Nanobody design against a Maricaulis toxin

The target is a type II toxin-antitoxin system RelE/ParE family toxin from Maricaulis: MSRPLVQQKAADADLLAAVDYYVLEAGEPVALRFVEAFGAACNHIAEWPETGSSRFGADLGLPGLRHWRIEGFPYAVFYIAHADQIDIWRVLHLGSDIPAWMIDP

The starting binder is a nanobody, numbered sequentially along its chain: QVQLQESGGGLVQAGGSLRLSCAASGTISNILIMGWYRQAPGKEREFVATILRGGGTNYADSVKGRFTISRDNAKNTVYLQMNSLKPEDTAVYYCAVRLLSRLWEDYWGQGTQVTVSS

Here is the predicted structure of the unmutated complex.
């Protein structure tokens, strides 16, 4: 039985900004595909939480931090899997300064 | 949890109009996407229209120009104004939403019957 996903408020803000960006720059159909791809990434994380990259965890002092790329978009879902739930921490553009964004939730 | 209540369905003559409503209630945060889908007997559920929180809309080709989706964010309610109805529009119409905090889940209403007689 997969653990529940719990989305943090910082991830809410990240998602709204990304959706607004795609609506403005590419239109509603692309923004909707982004939402679908995000949902698919979350479903993957819920089933296979160990498959995400742990590249940033040690550097940020966040043991267990992993991320999974949103297919077709330059964004990733950053998460930590706990025993009883999986916390979705951020949704960040992979070209951004990941350490800087993770410090100021 | 989120509860969705559709209303406004019924029987109407071809060429007529109906307005569907769907109110969301319960433990609700930001609703990013609200939409309408339909399922005719013997067919798969198909997309009708969606509206984003900022007002951007998307329509199935079969309803474009005849149906208009709108939302009242203060009431967490989505509407579907259906004009120039055809017998082919006969279906159970379902409301669906996605919350910003849970975009991997869809919440669905129980559906409302729309019947267009020739």
């Amino acid at each position: 039985m997969s653990r529940p996903l719990v989305q943090q408020k910082a991830a809410d803000a990240d998602l709204l900004a990304a959706v607004d960006y795609y609506v403005l720059e590419a239109g509603e159909p692309v923004a909707l595909r982004f939402v679908e791809a995000f949902g698919a990434a979350c479903n993957h994380i819920a089933e296979w939480p160990e498959t995400g990259s742990s590249r940033f965890g040690a550097d940020l002092g966040l043991p267990g931090l992993r991320h999974w790329r949103i297919e077709g978009f330059p964004y990733a879902v950053f998460y930590i899997a706990h025993a009883d739930q999986i916390d979705i921490w951020r949704v960040l553009h992979l070209g951004s300064d990941i350490p800087a964004w993770m410090i100021d939730p | 949890q989120v509860q969705l209540q559709e209303s406004g369905g019924g029987l109407v003559q071809a060429g007529g109009s109906l307005r569907l409503s769907c109110a969301a209630s319960g433990t609700i945060s930001n609703i990013l996407i609200m939409g309408w889908y339909r399922q005719a007997p013997g067919k798969e559920r198909e997309f009708v229209a969606t509206i984003l929180r900022g007002g951007g809309t998307n329509y199935a080709d079969s309803v474009k120009g005849r149906f208009t989706i709108s939302r009242d964010n203060a009431k967490n309610t989505v509407y579907l104004q259906m004009n120039s109805l055809k017998p082919e529009d006969t279906a159970v119409y379902y409301c669906a939403v996605r919350l910003l905090s849970r975009l991997w889940e869809d919440y669905w209403g129980q559906g409302t019957q729309v019947t267009v007689s020739s």

All structures and effects on binding here are computed predictions, not measurements.

Problem: Round 1 changes binder Leu100 to Tyr in CDR3. The leucine rests against target Asp12, and its backbone hydrogen-bonds to target Gln7. Does this damage predicted binding?

Solution: It does, severely, and no reliable pose emerges. The aromatic ring may fit poorly where leucine sits. The starting design remains the parent sequence, the best so far, on which the next replacement is made.

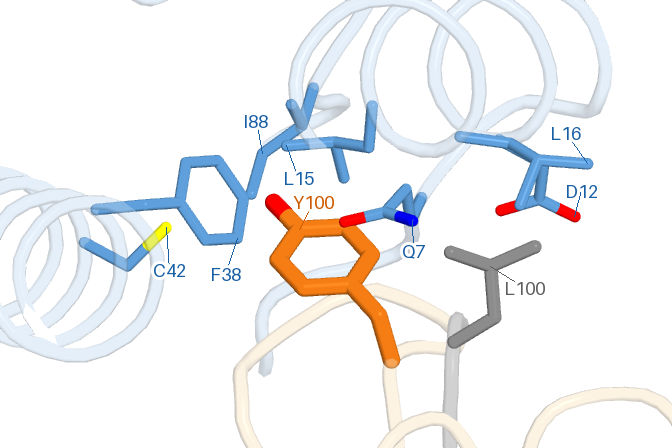
Leu100 to Tyr near target Gln7, Asp12, Leu15 and Leu16, with the old side chain gray, the new one orange and target residues blue. Dashes in these pictures mark polar contacts in a single prediction; a bond that most other predictions lack is treated as absent in the text.

Problem: Round 2 makes Gly54 to Asn and Asn58 to Leu in the binder's CDR2. Gly54 has no consistent contact, and Asn58 grazes target Leu32. Is predicted binding preserved?

Solution: No, it is greatly reduced, and both replacements are dropped. Without a dependable pose, the contacts cannot show which is responsible.

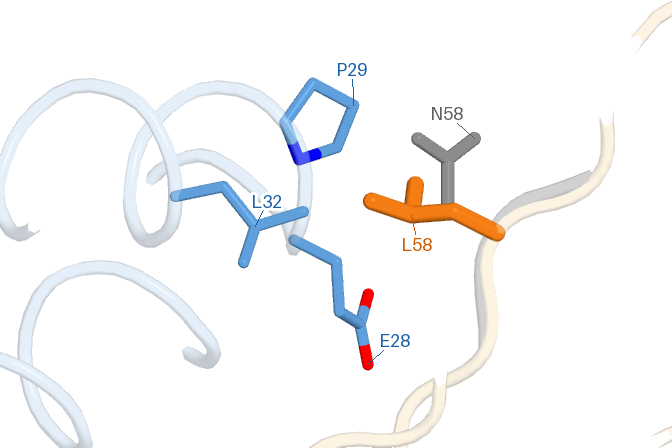
Asn58 to Leu near target Glu28, Pro29 and Leu32.

Problem: Round 3 tries binder Leu100 to Gly, removing the side chain that lies against target Asp12. Describe the change in predicted affinity.

Solution: Predicted affinity falls steeply, and the binder's placement becomes uncertain. Glycine could still make the backbone bond to target Gln7, so leucine's packing or its restraint of the loop probably matters. Leucine stays.

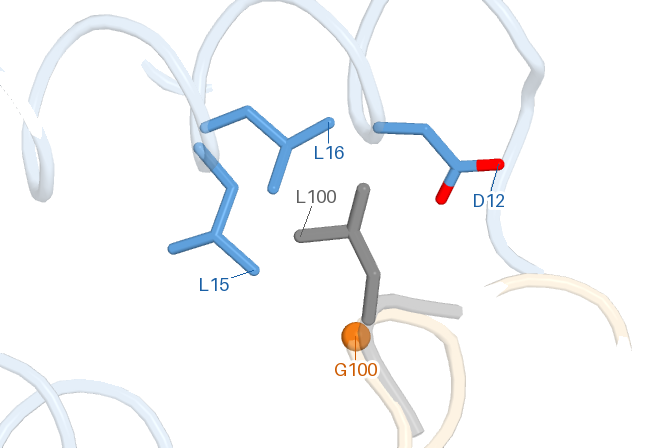
Leu100 to Gly near target Asp12, Leu15 and Leu16.

Problem: Round 4 combines Ser101 to Pro and Leu103 to Lys in CDR3. Ser101 brushes target Gln7 and Asp12, while Leu103 nestles against target Leu15, Val35 and Phe38. Is predicted binding increased, decreased or unchanged?

Solution: Sharply decreased, with no credible pose. Lysine would bring charge into a hydrophobic patch, and proline could distort the loop. Neither is kept.

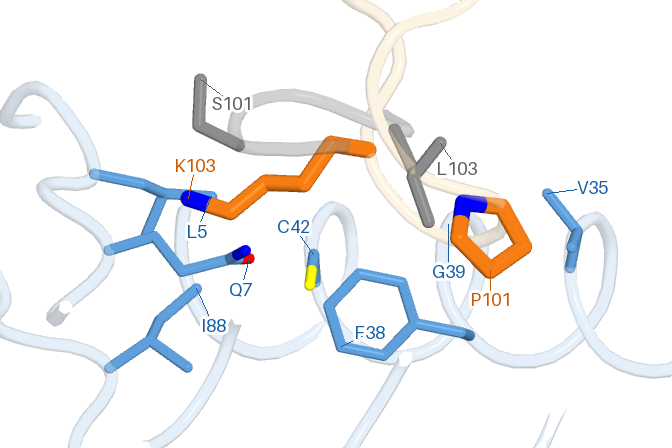
Ser101 to Pro and Leu103 to Lys near target Gln7, Val35 and Phe38.

Problem: Round 5 makes Leu52 to Asp and Asn58 to Ile in CDR2. Leu52 lies against target Glu28 and Leu32, and Asn58 only grazes the latter. Is the modelled association less stable?

Solution: Yes, far less, and its geometry is unresolved. Aspartate may repel target Glu28, though the isoleucine could also contribute. The parent sequence stands.

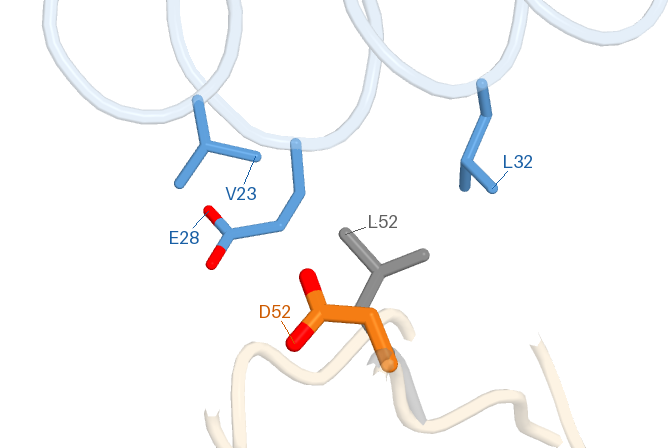
Leu52 to Asp near target Val23, Glu28 and Leu32.

Problem: Round 6 pairs Gly56 to Tyr in CDR2 with Arg98 to Val in CDR3. Gly56 skims target Glu28, and Arg98 forms a salt bridge with target Glu36. Assess whether this damages predicted binding.

Solution: It does, badly, leaving no trustworthy pose. Tyrosine may crowd the interface, and valine cannot form a salt bridge. Both are discarded.

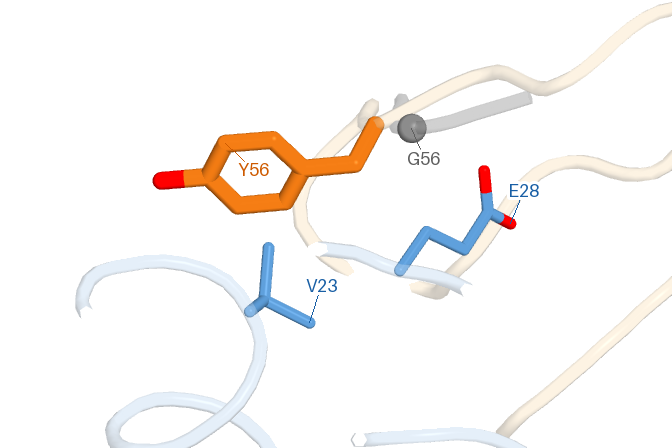
Gly56 to Tyr near target Val23 and Glu28.

Problem: Round 7 makes Gly56 to Ser in CDR2 and Asp106 to Gly in CDR3. Gly56 is only lightly in touch with target Glu28, and Asp106 has no regular partner on the target. Is predicted binding preserved?

Solution: Preserved and improved, so this becomes the parent sequence. Target Glu28 now hydrogen-bonds to binder Ser56 and Thr50 and to the backbones of binder Thr57 and Asn58. Gly106 has no lasting contact, and binder Arg98 loses its salt bridge. A small hydroxyl suits a carboxylate, and the network plausibly explains the gain, but neither replacement is tested alone.

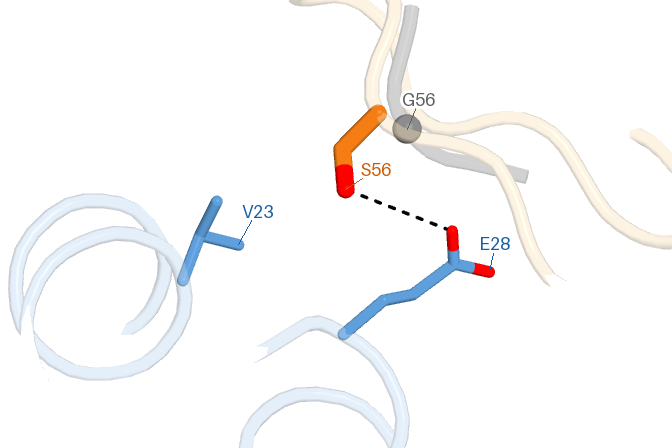
Gly56 to Ser near target Val23 and Glu28.

Problem: Round 8 makes binder Asn58 to Leu and Arg98 to Lys. Asn58 now packs against target Glu28 and bonds to it through the backbone, while Arg98 has no steady partner. How does predicted affinity change?

Solution: Predicted affinity rises, and both replacements enter the parent sequence. Leu58 keeps the Glu28 contacts and adds target Pro29, whose ring suits a nonpolar neighbor. Lys98 grazes target Val35, and binder Arg53 leaves target Leu16. Leu58 also appeared in round 2, so that loss may reflect Asn54 or the earlier background.

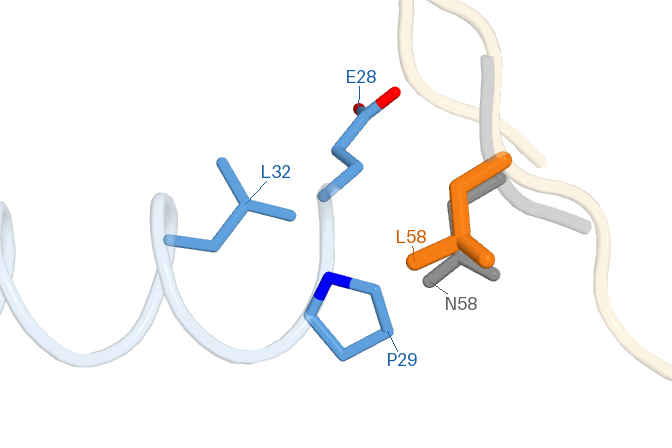
Asn58 to Leu near target Glu28, Pro29 and Leu32.

Problem: Round 9 makes binder Leu58 to Asn alone. The leucine touches target Glu28 and Pro29, with a backbone bond to Glu28. Classify the predicted effect on binding as increased, decreased or unchanged.

Solution: Decreased. Asparagine retains the Glu28 contacts but loses Pro29. This isolates a benefit of leucine, probably its nonpolar packing, and Leu58 stays.

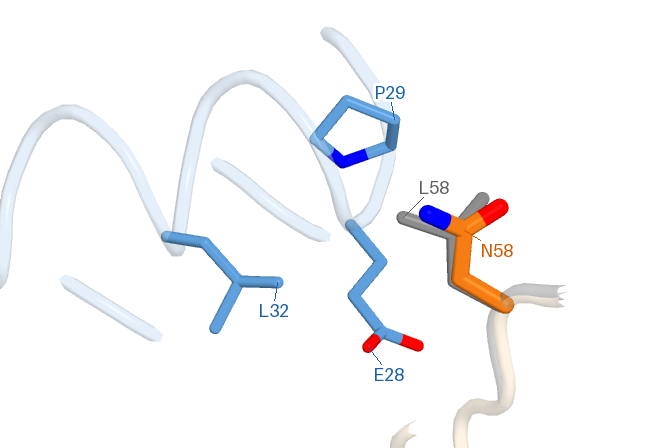
Leu58 to Asn near target Glu28, Pro29 and Leu32.

Problem: Round 10 tries binder Leu52 to Ile and Leu100 to Thr. Leu52 leans on target Glu28. Leu100 lies against target Asp12 and Leu16 and bonds through its backbone to target Gln7. Is the modelled association less stable?

Solution: Yes, much less, with no convincing pose. Both new side chains branch next to the backbone and may fit poorly where leucine did. Neither is retained.

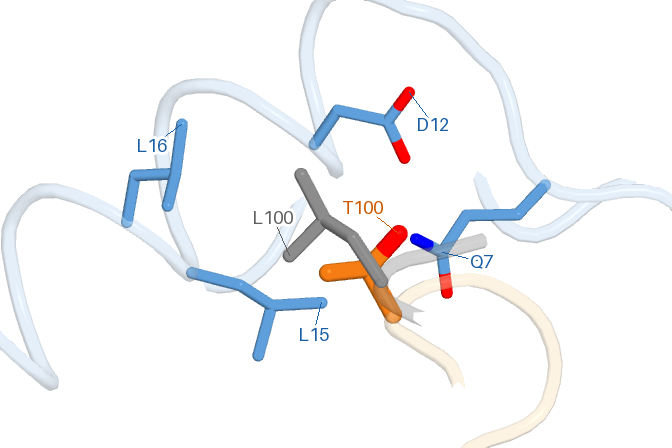
Leu100 to Thr near target Gln7, Asp12, Leu15 and Leu16.

Problem: Round 11 makes Thr57 to Leu and Leu58 to Val in CDR2. Both backbones hydrogen-bond to target Glu28, and Leu58 also packs against it and target Pro29. Is predicted binding damaged?

Solution: Yes, heavily. Both backbone bonds vanish, as do binder Thr50's bond and Leu52's packing with Glu28. Leu57 merely skims Glu28, and Val58 touches target Glu28 and Leu32 but misses Pro29. New packing by binder Arg53, Ser56 and Leu100 apparently cannot make up for the broken network, and the parent sequence stands.

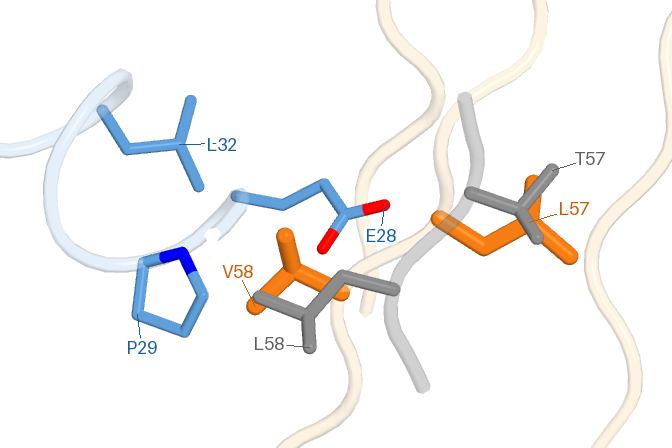
Thr57 to Leu and Leu58 to Val near target Glu28, Pro29 and Leu32.

Problem: Round 12 tests binder Leu100 to Arg, at the position touching target Gln7, Asp12 and Leu16. Is predicted binding preserved?

Solution: No, it is drastically reduced, without a settled pose. Arginine might have paired with target Asp12, but the site seems to need leucine's nonpolar shape more than an opposite charge. Leucine stays.

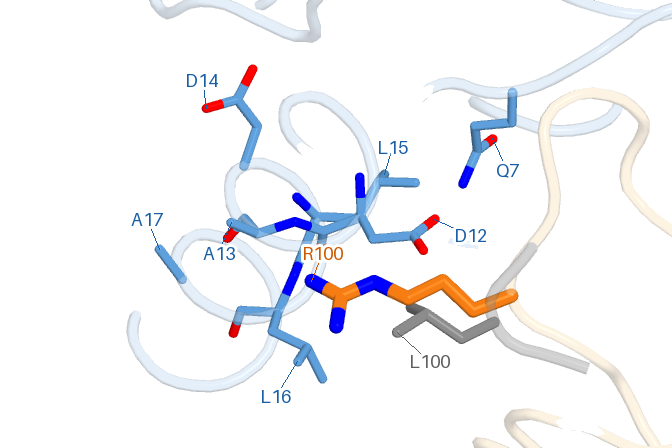
Leu100 to Arg near target Gln7, Asp12, Leu15 and Leu16.

Problem: Round 13 combines Ser101 to Asn and Trp104 to Ser in CDR3. Ser101 brushes target Gln7 and Asp12, and Trp104 covers target Leu5, Gln7, Gly39 and Cys42. What happens to predicted affinity?

Solution: Predicted affinity plunges, and the pair is dropped. Asn101 keeps the same faint contacts, but Ser104 packs only against Cys42. Losing the broad indole ring is the likelier cause.

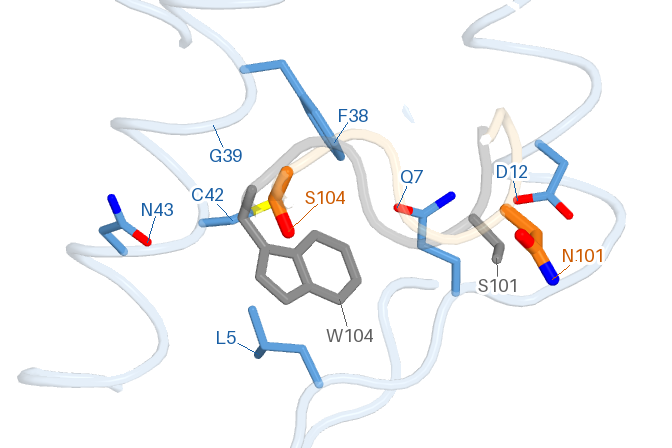
Ser101 to Asn and Trp104 to Ser near target Leu5, Gln7, Asp12, Gly39 and Cys42.

Problem: Round 14 changes Arg53 to Leu in CDR2. The arginine has no consistent target contact in the parent sequence. Is predicted binding increased, decreased or unchanged?

Solution: Increased, and Leu53 joins the parent sequence. It lightly touches target Leu16. A nonpolar side chain may suit that neighbor better than a charged one, though so faint a contact explains little.

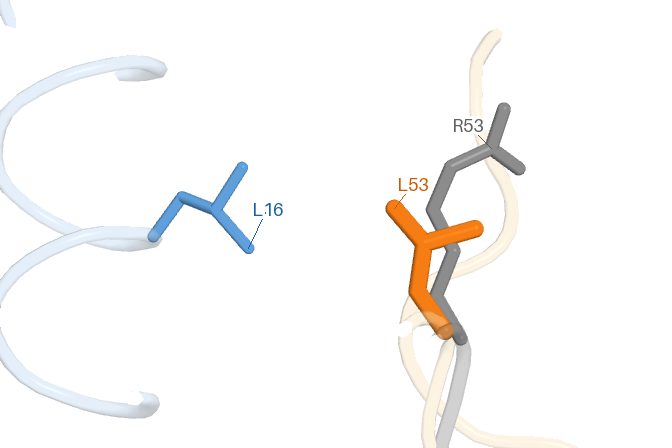
Arg53 to Leu near target Leu16.

Problem: Round 15 makes Arg102 to Gly and Trp104 to Phe in CDR3. Arg102 has no lasting contact, while Trp104 spans target Leu5, Gln7, Phe38, Gly39 and Cys42. Does the modelled association become less stable?

Solution: Yes, far less, and no reliable pose remains. The smaller ring may underfill the site, or glycine may loosen the loop. Neither is kept.

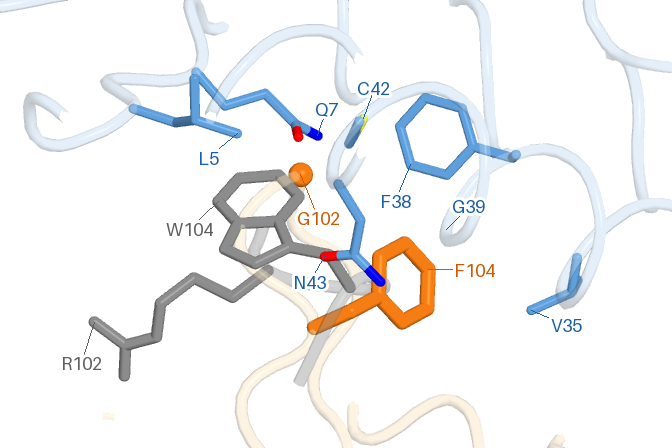
Arg102 to Gly and Trp104 to Phe near target Leu5, Gln7, Phe38, Gly39 and Cys42.

Problem: Round 16 makes binder Leu32 to Gly in CDR1 and Thr57 to Ile in CDR2. The leucine rests on target Val19, and Thr57's backbone bonds to target Glu28. Assess whether predicted binding is damaged.

Solution: It is, and both are dropped. Gly32 loses its contact, Ile57 only grazes Glu28, and binder Thr50 and Ser56 lose their bonds to it. Binder Ile33 leaves target Leu32, although binder Leu52 and Leu53 gain hydrophobic contacts. As in round 11, replacing Thr57 accompanies a broken network, suggesting that threonine supports it.

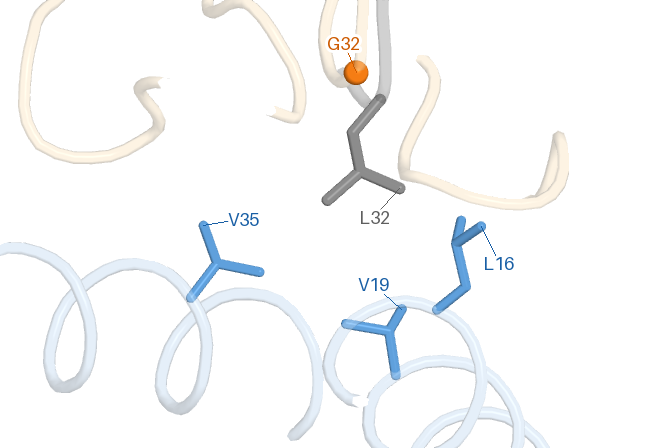
Leu32 to Gly near target Leu16, Val19 and Val35.

Problem: Round 17 tries Ile33 to Pro in CDR1, where isoleucine sits against target Leu32 and Val35. Is predicted binding preserved?

Solution: No, it is greatly reduced, and the pose is uncertain. Proline probably sacrifices hydrophobic reach and may bend the backbone unfavorably. Isoleucine stays.

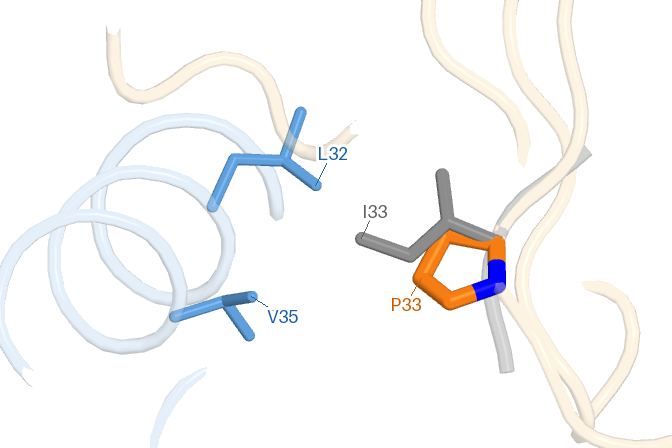
Ile33 to Pro near target Leu32 and Val35.

Problem: Round 18 changes binder Ser101 to Val, at the position brushing target Gln7 and Asp12. Describe the change in predicted affinity.

Solution: Predicted affinity falls, so serine stays. Valine makes the same light contacts, but a salt bridge that the parent sequence now has between binder Lys98 and target Glu36 disappears. A subtle shift of CDR3 may be responsible.

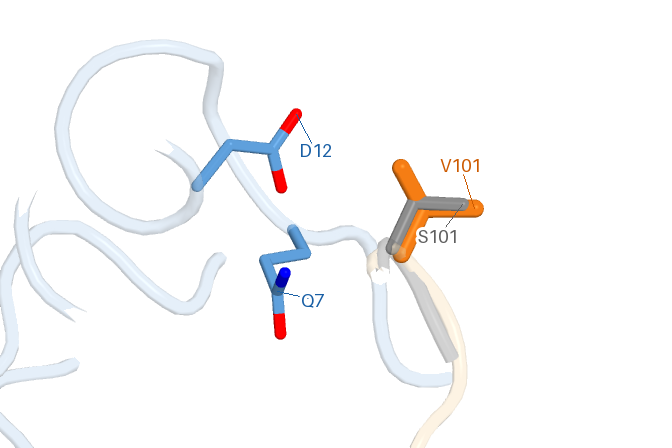
Ser101 to Val near target Gln7 and Asp12.

Problem: Round 19 makes binder Leu32 to Phe, replacing the side chain that rests on target Val19. Is predicted binding increased, decreased or unchanged?

Solution: Strongly decreased, and leucine is retained. Phenylalanine keeps Val19 and adds target Leu16, but binder Ile33 loses target Leu32. The ring may displace its neighbor, so an added contact need not mean a better fit.

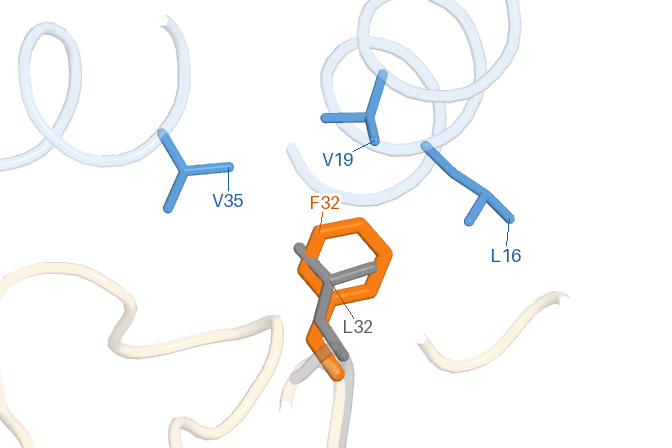
Leu32 to Phe near target Leu16, Val19 and Val35.

The best design overall comes from round 14, with a confidently modelled interface and far better predicted binding than the start. It carries Arg53 to Leu, Gly56 to Ser, Asn58 to Leu, Arg98 to Lys and Asp106 to Gly.

Its sequence is: QVQLQESGGGLVQAGGSLRLSCAASGTISNILIMGWYRQAPGKEREFVATILLGGSTLYADSVKGRFTISRDNAKNTVYLQMNSLKPEDTAVYYCAVKLLSRLWEGYWGQGTQVTVSS

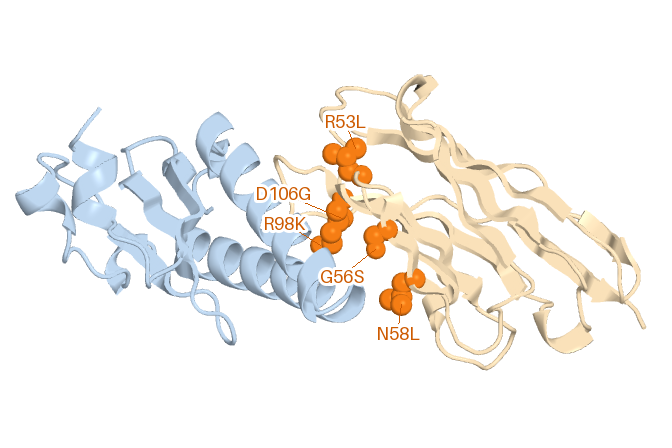
The whole final complex, with the target pale blue, the binder pale orange and side chains that differ from the start as orange spheres.

The predictions favor well-fitted hydrophobic side chains across the target's helices and adjoining strand. In CDR3, binder Leu100 lies beside target Asp12 with its backbone bonded to Gln7, binder Leu103 meets target Leu15, Val35 and Phe38, and binder Trp104 spans target Leu5, Gln7, Phe38, Gly39 and Cys42. In CDR1, binder Leu32 meets target Val19, and binder Ile33 meets target Leu32 and Val35.

They also favor hydrogen-bond donors around target Glu28, supplied by binder Thr50, Ser56 and the Thr57 backbone, with binder Leu52 and Leu58 packed alongside and Leu58 reaching target Pro29. Leucine is preferred to arginine at binder position 53, and binder Lys98 offers a positive charge to target Glu36.

On the binder, the predictions argue against replacing Leu100, putting phenylalanine at 32, proline at 33 or valine at 101, and returning 58 to asparagine. Paired replacements warn, less conclusively, against charge at 52 or 103, bulk at 56, nonpolar substitutes for Thr57 and a smaller side chain at 104.